Biochemist: A proline sits in a helix at this site on the Arm DNA-binding domain-containing protein of Vibrio breoganii. Our binder is a nanobody, numbered sequentially rather than by an antibody scheme.

The target sequence is: AHIRIRPNGRIQFDIHIFGVRFREGTKMMATPSNLNKAKAMLKRMNAEIDLGTFEYRDYFPKSKKVARFEQLQRAKKP

The starting nanobody is: QVQLQESGGGLVQAGGSLRLSCAASGSSISGLYVGWYRQAPGKQREFVAISDDTTTYYAGSVKGRFTISRDNAKNTVYLQMNSLEPEDTAVYYCNVGWNGVDYWGQGTQVTVSA

A model of the two together, with the target as the first chain:
């Protein structure tokens, strides 16, 4: 996963998992304090992705993309 | 007590260069994001450049012309501004995020004449 700054100055998380790219925008403007927070979140997310324990709902519970993530997650499991 | 002091602003003709400095005291900038922002009269404050020790972001309007750098031993961040245009005229602010709080300098005026 990676951090990107949108043209409007807001922080976005780019998450690649299950062969799909999830782009999750945030309301956080790209300030140093918000980027420090986003960096810590990203480190935790990447560790969980490596361990196979990452849950989109835990980070972005109100995102419209939770359902798509969980659908793909279930399709991966036998 | 964290304090930031910008310097290096001034008047320059279009096509010229300036180097801004931001000296931090009271906290180390090592491992932290430090940024440069600017505000022109009648406009909102806009992001210019932000970096930590390994990652750097630039606004599209300054990419290729401005370079952010740092000297952690001097606890100082720099903004090298090349190929300046009148549209770059603004008060330039540095800021650092420490312990969940953004700290801002007082600003330094950059004026680019045609």
């Amino acid at each position: 996963a990676h951090i990107r700054i949108r043209p409007n100055g807001r922080i976005q998380f780019d998450i690649h998992i299950f062969g799909v790219r999830f782009r999750e925008g945030t309301k956080m403007m790209a300030t140093p304090s918000n980027l420090n927070k986003a960096k810590a979140m990203l480190k935790r997310m990447n560790a969980e992705i490596d361990l196979g324990t990452f849950e989109y709902r835990d980070y972005f519970p109100k995102s419209k993309k939770v359902a798509r993530f969980e659908q793909l997650q279930r399709a991966k499991k036998p | 007590q964290v304090q930031l002091q910008e310097s290096g602003g001034g008047l320059v003709q279009a096509g010229g260069s300036l180097r801004l400095s931001c000296a931090a005291s009271g906290s180390s900038i090592s491992g932290l994001y430090v940024g440069w922002y600017r505000q022109a009269p009648g406009k909102q404050r806009e992001f210019v450049a932000i970096s930590d020790d390994t990652t750097t972001y630039y606004a599209g309007s300054v990419k290729g012309r401005f370079t952010i750098s740092r000297d952690n031993a001097k606890n100082t961040v720099y903004l090298q501004m090349n190929s300046l245009e009148p549209e770059d005229t603004a008060v330039y602010y540095c800021n650092v995020g420490w312990n969940g709080v953004d700290y801002w300098g007082q600003g330094t005026q950059v004026t680019v004449s045609a």

Structural biologist: That proline is target P32, and the site also takes in nearby helix residues through K39 and a strand carrying I5. All the structures and binding outcomes we discuss are computed, and none is measured.

Biochemist: What does T55E do in CDR2, where the threonine has no stable contact?

Structural biologist: It is predicted to boost binding. E55 forms a salt bridge with target K39, which probably outweighs the contacts lost between binder G31 and target K39, and between binder Y33 and target N36. This design becomes the baseline for further replacements.

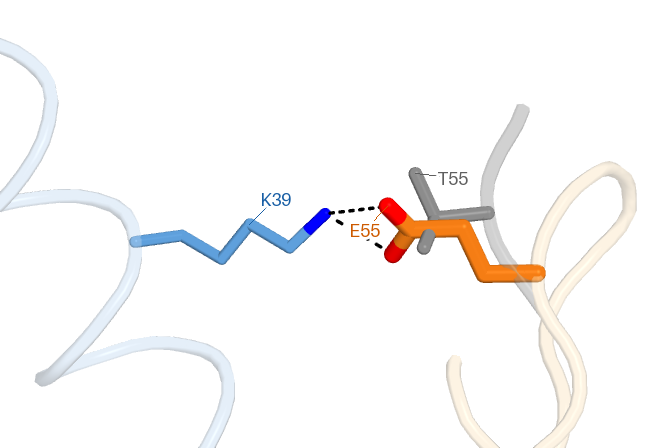
T55E beside target K39, with the old side chain gray, the new one orange and the target blue. Here and below, any dashes link polar atoms that lie close in one sampled model; the discussion ignores those that don't recur across predictions.

Biochemist: And G35P+N95Y+G100A+V101I? Binder N95 rests against target P32, G35 grazes it, and the other two brush target S33.

Structural biologist: That design is expected to be a far weaker binder, and no reliable pose emerges. Crowding around P32 is plausible, but no single replacement can be blamed.

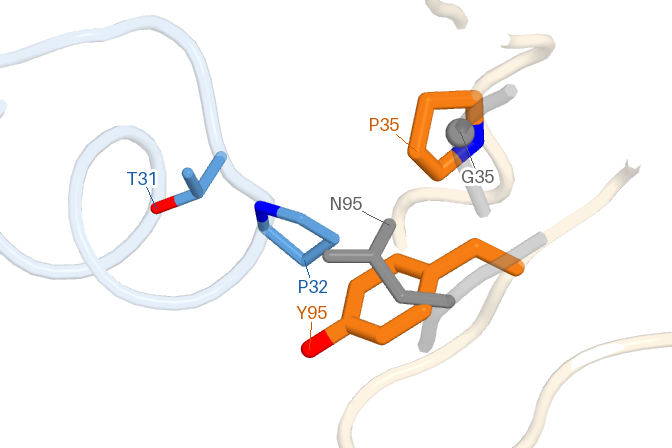
N95Y+G35P with target T31 and P32.

Biochemist: In CDR1, Y33 lies against target P32, L35 and K39, and hydrogen-bonds to that lysine. What about Y33D?

Structural biologist: It is predicted to diminish binding sharply, leaving the pose uncertain. Aspartate might seem to suit a lysine, but it presumably cannot replace the ring's broad nonpolar contact with the helix.

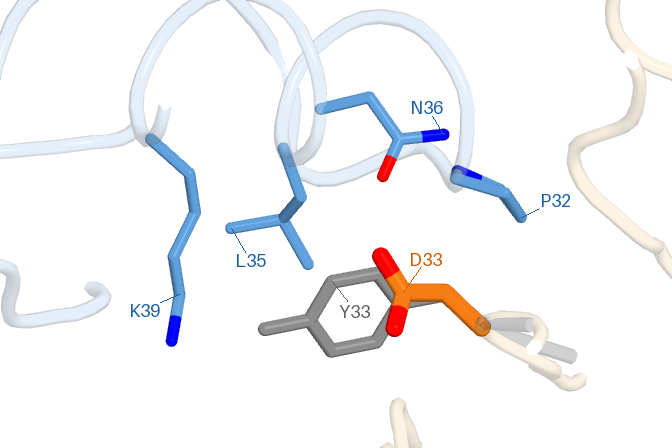
Y33D overlaid on the baseline pose, with target P32, L35, N36 and K39.

Biochemist: How does Y33H+G35S+Y57V+D102E fare? Besides the two positions facing target P32, it changes Y57, which touches target I5, and D102, which hydrogen-bonds to target T31 and S33.

Structural biologist: It is predicted to bind much worse, with no dependable placement. Shrinking two aromatic side chains may strip away packing, though the four effects cannot be separated.

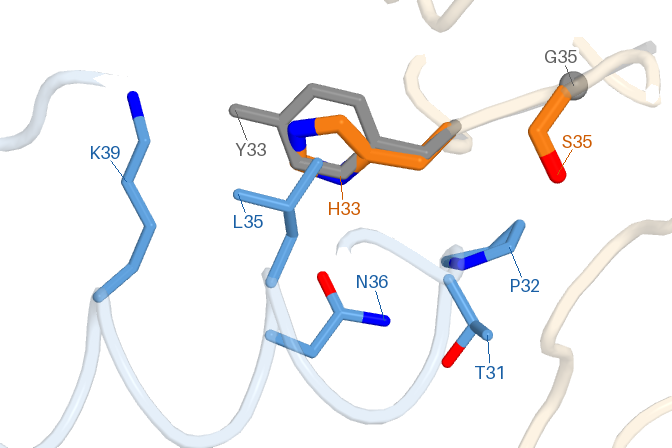
Y33H+G35S overlaid on the baseline pose, with target T31, P32, L35, N36 and K39.

Biochemist: And Y57N+N95R+G97Y+D102N? Binder G97 skims target P32, S33 and N36, and the others make the contacts just described.

Structural biologist: This is also expected to be a much weaker binder, and it cannot be placed with confidence. Lost packing on target I5 and added bulk against the helix could both contribute.

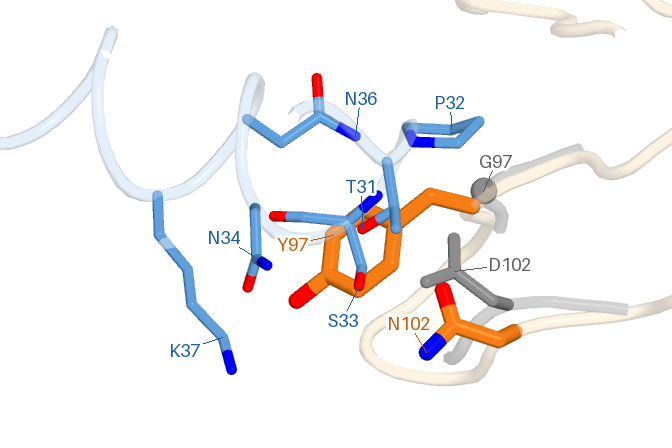
G97Y+D102N overlaid on the baseline pose, with target T31, P32, S33, N34, N36 and K37.

Biochemist: What about G35T alone, at the CDR1 glycine that grazes target P32?

Structural biologist: That one replacement is predicted to diminish binding greatly. There is no trustworthy pose to inspect, but a branched side chain probably needs more room than the proline leaves. The baseline still carries only T55E.

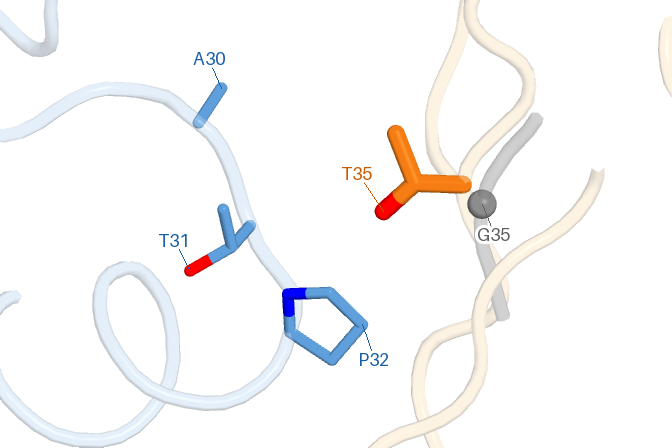
G35T with target A30, T31 and P32.

Biochemist: In CDR3, G97 only just reaches target P32, S33 and N36. What happens with G97D?

Structural biologist: The design is predicted to bind better and becomes the baseline. D97 settles against P32 and S33 and hydrogen-bonds to N36, apparently filling unused space with a suitable polar group. Binder F47 gains contact with target M29, and binder G60 makes a backbone hydrogen bond with target P7, although binder D102 loses its hydrogen bonds.

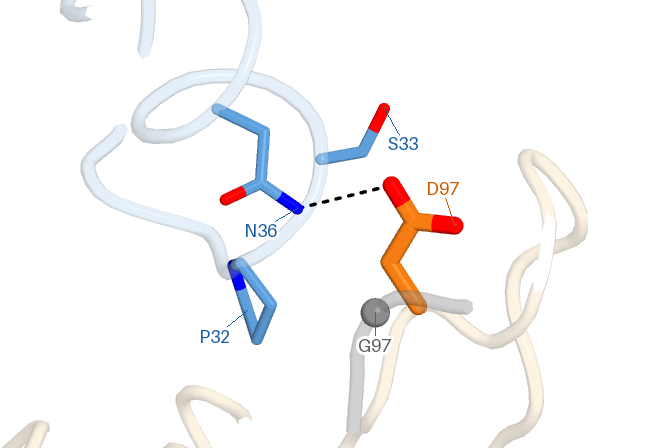
G97D with target P32, S33 and N36.

Biochemist: What if G35A adds just a methyl group to the glycine beside target P32?

Structural biologist: It is expected to be a weaker binder, so glycine stays. The alanine does meet P32, but binder Y37 and F47 lose their packing on target A30 and M29, respectively. Even a methyl may shift the neighbouring framework in this setting.

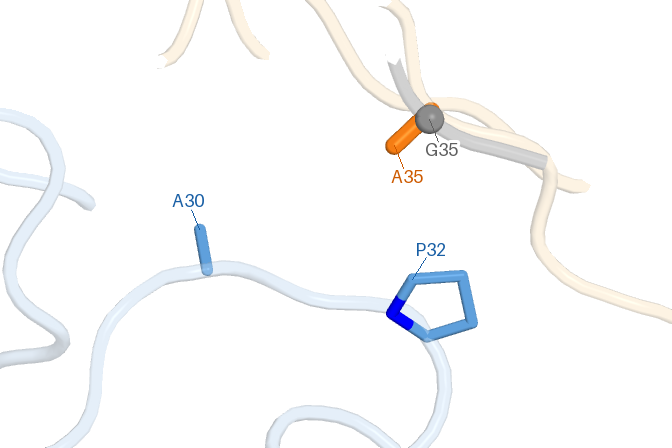
G35A with target A30 and P32.

Biochemist: Binder D102 now only brushes target S33. How does D102H do?

Structural biologist: It is predicted to bind worse and is dropped. Histidine makes fuller contact with S33, while binder Y37 loses its packing on target A30. The ring may disturb the fit, or the negative charge may have been useful.

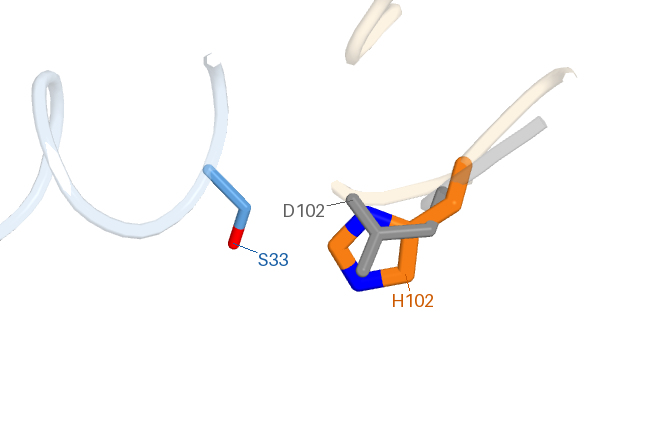
D102H with target S33.

Biochemist: And Y57W, where the CDR2 tyrosine leans on target I5?

Structural biologist: That is predicted to boost binding, and it joins T55E and G97D in the baseline. Tryptophan keeps I5 and also reaches target L35, so its larger ring probably helps by spanning a nonpolar patch between strand and helix.

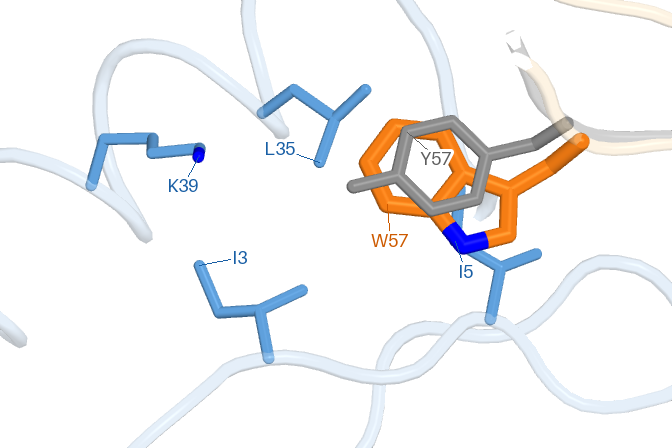
Y57W with target I3, I5, L35 and K39.

Biochemist: In CDR3, N95 sits against target P32. What does N95I do?

Structural biologist: This design is predicted to bind far worse and is set aside. Isoleucine touches target T31 as well as P32, and some contacts appear elsewhere, but binder Y37 and F47 lose target M29, and binder G60 loses its bond to target P7. In these surroundings, the branched side chain may tilt the nanobody.

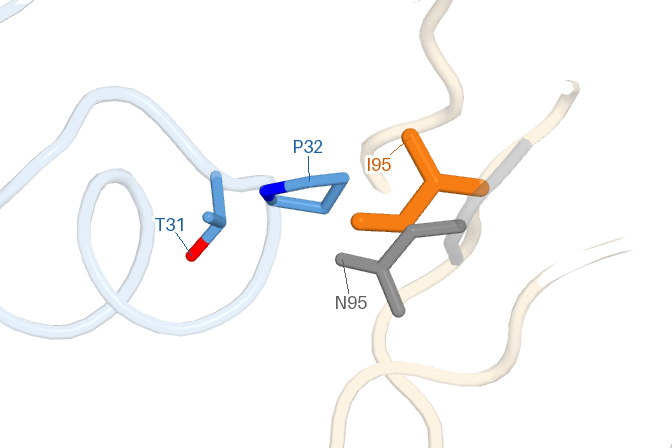
N95I with target T31 and P32.

Biochemist: What about W98R, at a CDR3 position with no lasting target contact?

Structural biologist: It is predicted to diminish binding, so tryptophan remains. Arginine finds no partner either. Binder D102 regains hydrogen bonds while F47 loses target M29, and these changes do not clearly explain the result.

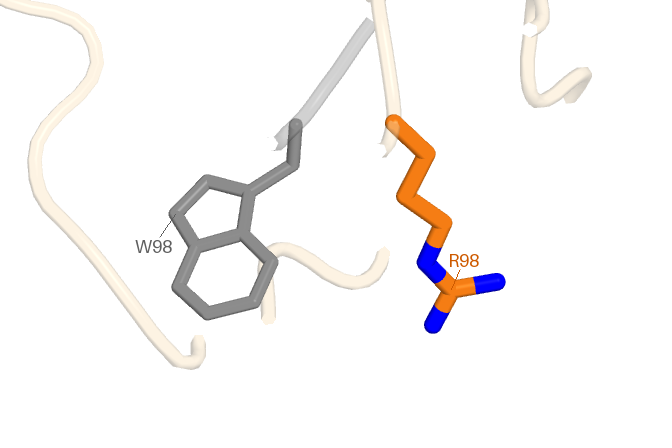
W98R, with no target residue near enough to draw.

Biochemist: And Y33F+D53S+W57Y+D102N? Binder Y33 touches target P32 and L35 and bonds to K39, while W57 spans target I5 and L35. Binder D53 has no steady partner, and D102 grazes target S33.

Structural biologist: It is expected to be a far weaker binder, and the baseline stands. F33 still lies against the helix but cannot hydrogen-bond to K39, and Y57 falls short of L35. Both losses could matter, though neither is isolated here.

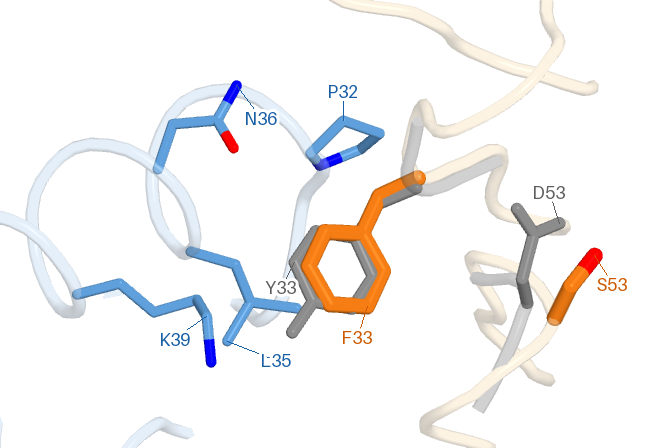
Y33F+D53S with target P32, L35, N36 and K39.

Biochemist: In CDR1, S28 makes no stable contact. What comes of S28T?

Structural biologist: It is predicted to bind about the same, probably because threonine does not engage the target either. Serine stays.

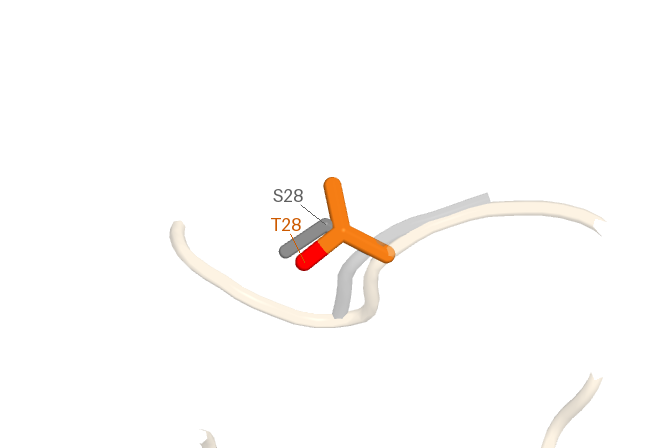
S28T, with no target residue near enough to draw.

Biochemist: And A59S in CDR2, where alanine lightly touches target P7?

Structural biologist: Predicted binding is essentially unchanged, and alanine is kept. Serine makes the same glancing contact, so its hydroxyl seems to add little.

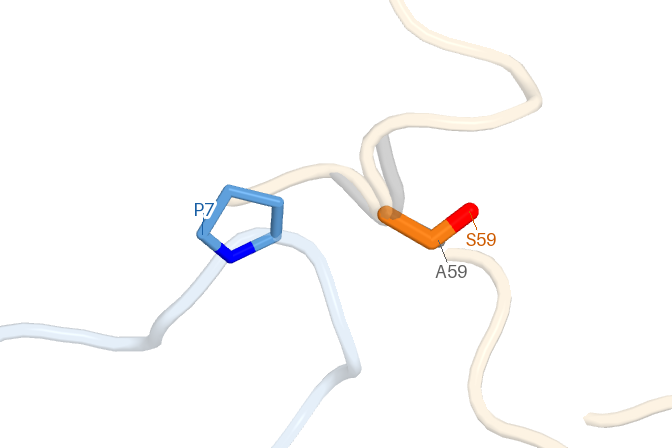
A59S with target P7.

Biochemist: How about G31N+G35A+D53N+N95I? Binder G31 and D53 have no steady contacts, while G35 grazes target P32 and N95 rests on it.

Structural biologist: This is expected to be a stronger binder, and all four enter the baseline. A35 and I95 both press on P32, and binder D102 recovers its hydrogen bonds to target T31 and S33, though packing on target M29 is lost. Neither new asparagine engages the target.

G35A and N95I were each predicted to diminish binding alone. They may fit around the proline better as a pair, but the asparagines could also help indirectly, so the credit belongs to the set.

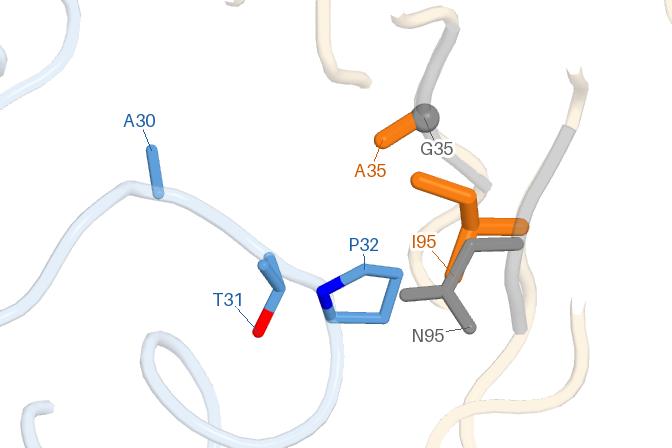
N95I+G35A with target A30, T31 and P32.

Biochemist: What does A35G+E55T+W57Y+I95N do? It restores starting residues where A35 and I95 meet target P32, E55 pairs with target K39, and W57 covers target I5 and L35.

Structural biologist: It is predicted to bind much worse, with no reliable pose, and is not kept. Removing the salt bridge and the added packing together probably costs too much. Binder N31, N53 and D97 do not make up for it.

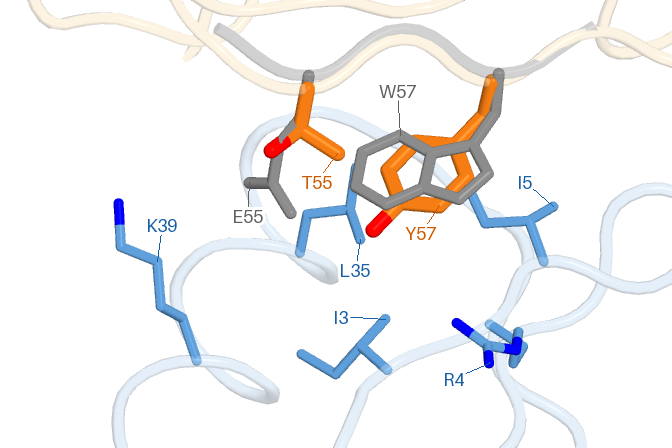
W57Y+E55T with target I3, R4, I5, L35 and K39.

Biochemist: Which design is best overall?

Structural biologist: The one carrying G31N+G35A+D53N+T55E+Y57W+N95I+G97D. It is predicted to bind far better than the start, with a confidently modelled interface.

Its sequence is: QVQLQESGGGLVQAGGSLRLSCAASGSSISNLYVAWYRQAPGKQREFVAISDNTETWYAGSVKGRFTISRDNAKNTVYLQMNSLEPEDTAVYYCIVDWNGVDYWGQGTQVTVSA

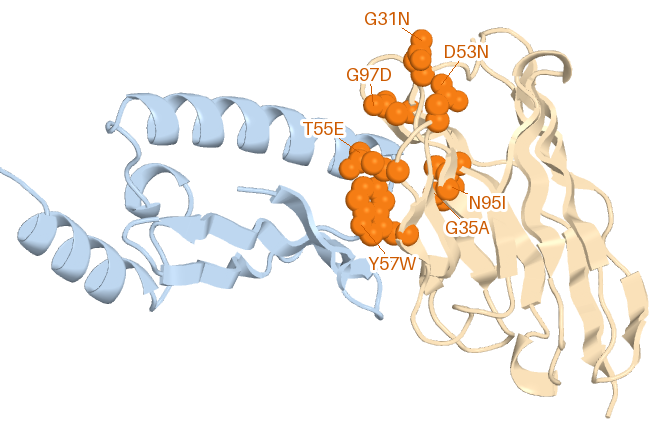
The final complex, with the target pale blue, the binder pale orange and side chains that differ from the start as orange spheres.

Biochemist: So what does this target want from a binder?

Structural biologist: The predictions favor a close, largely nonpolar fit around target P32, supplied by binder Y33, A35, I50 and I95. They also favor tryptophan at binder position 57 to span target I5 and L35, and acidic side chains with specific partners: E55 for target K39, D97 for target N36, and D102 for target T31 and S33. The framework contributes too, with Y37 and F47 against target A30 and G60 bonding to the backbone of target P7.

They argue against swapping the ring at binder position 33 for aspartate, or placing threonine at 35, arginine at 98 or histidine at 102. Around the proline, an extra contact alone is not enough: A35 and I95 are favored only in the design that brings them in together, alongside binder N31 and N53.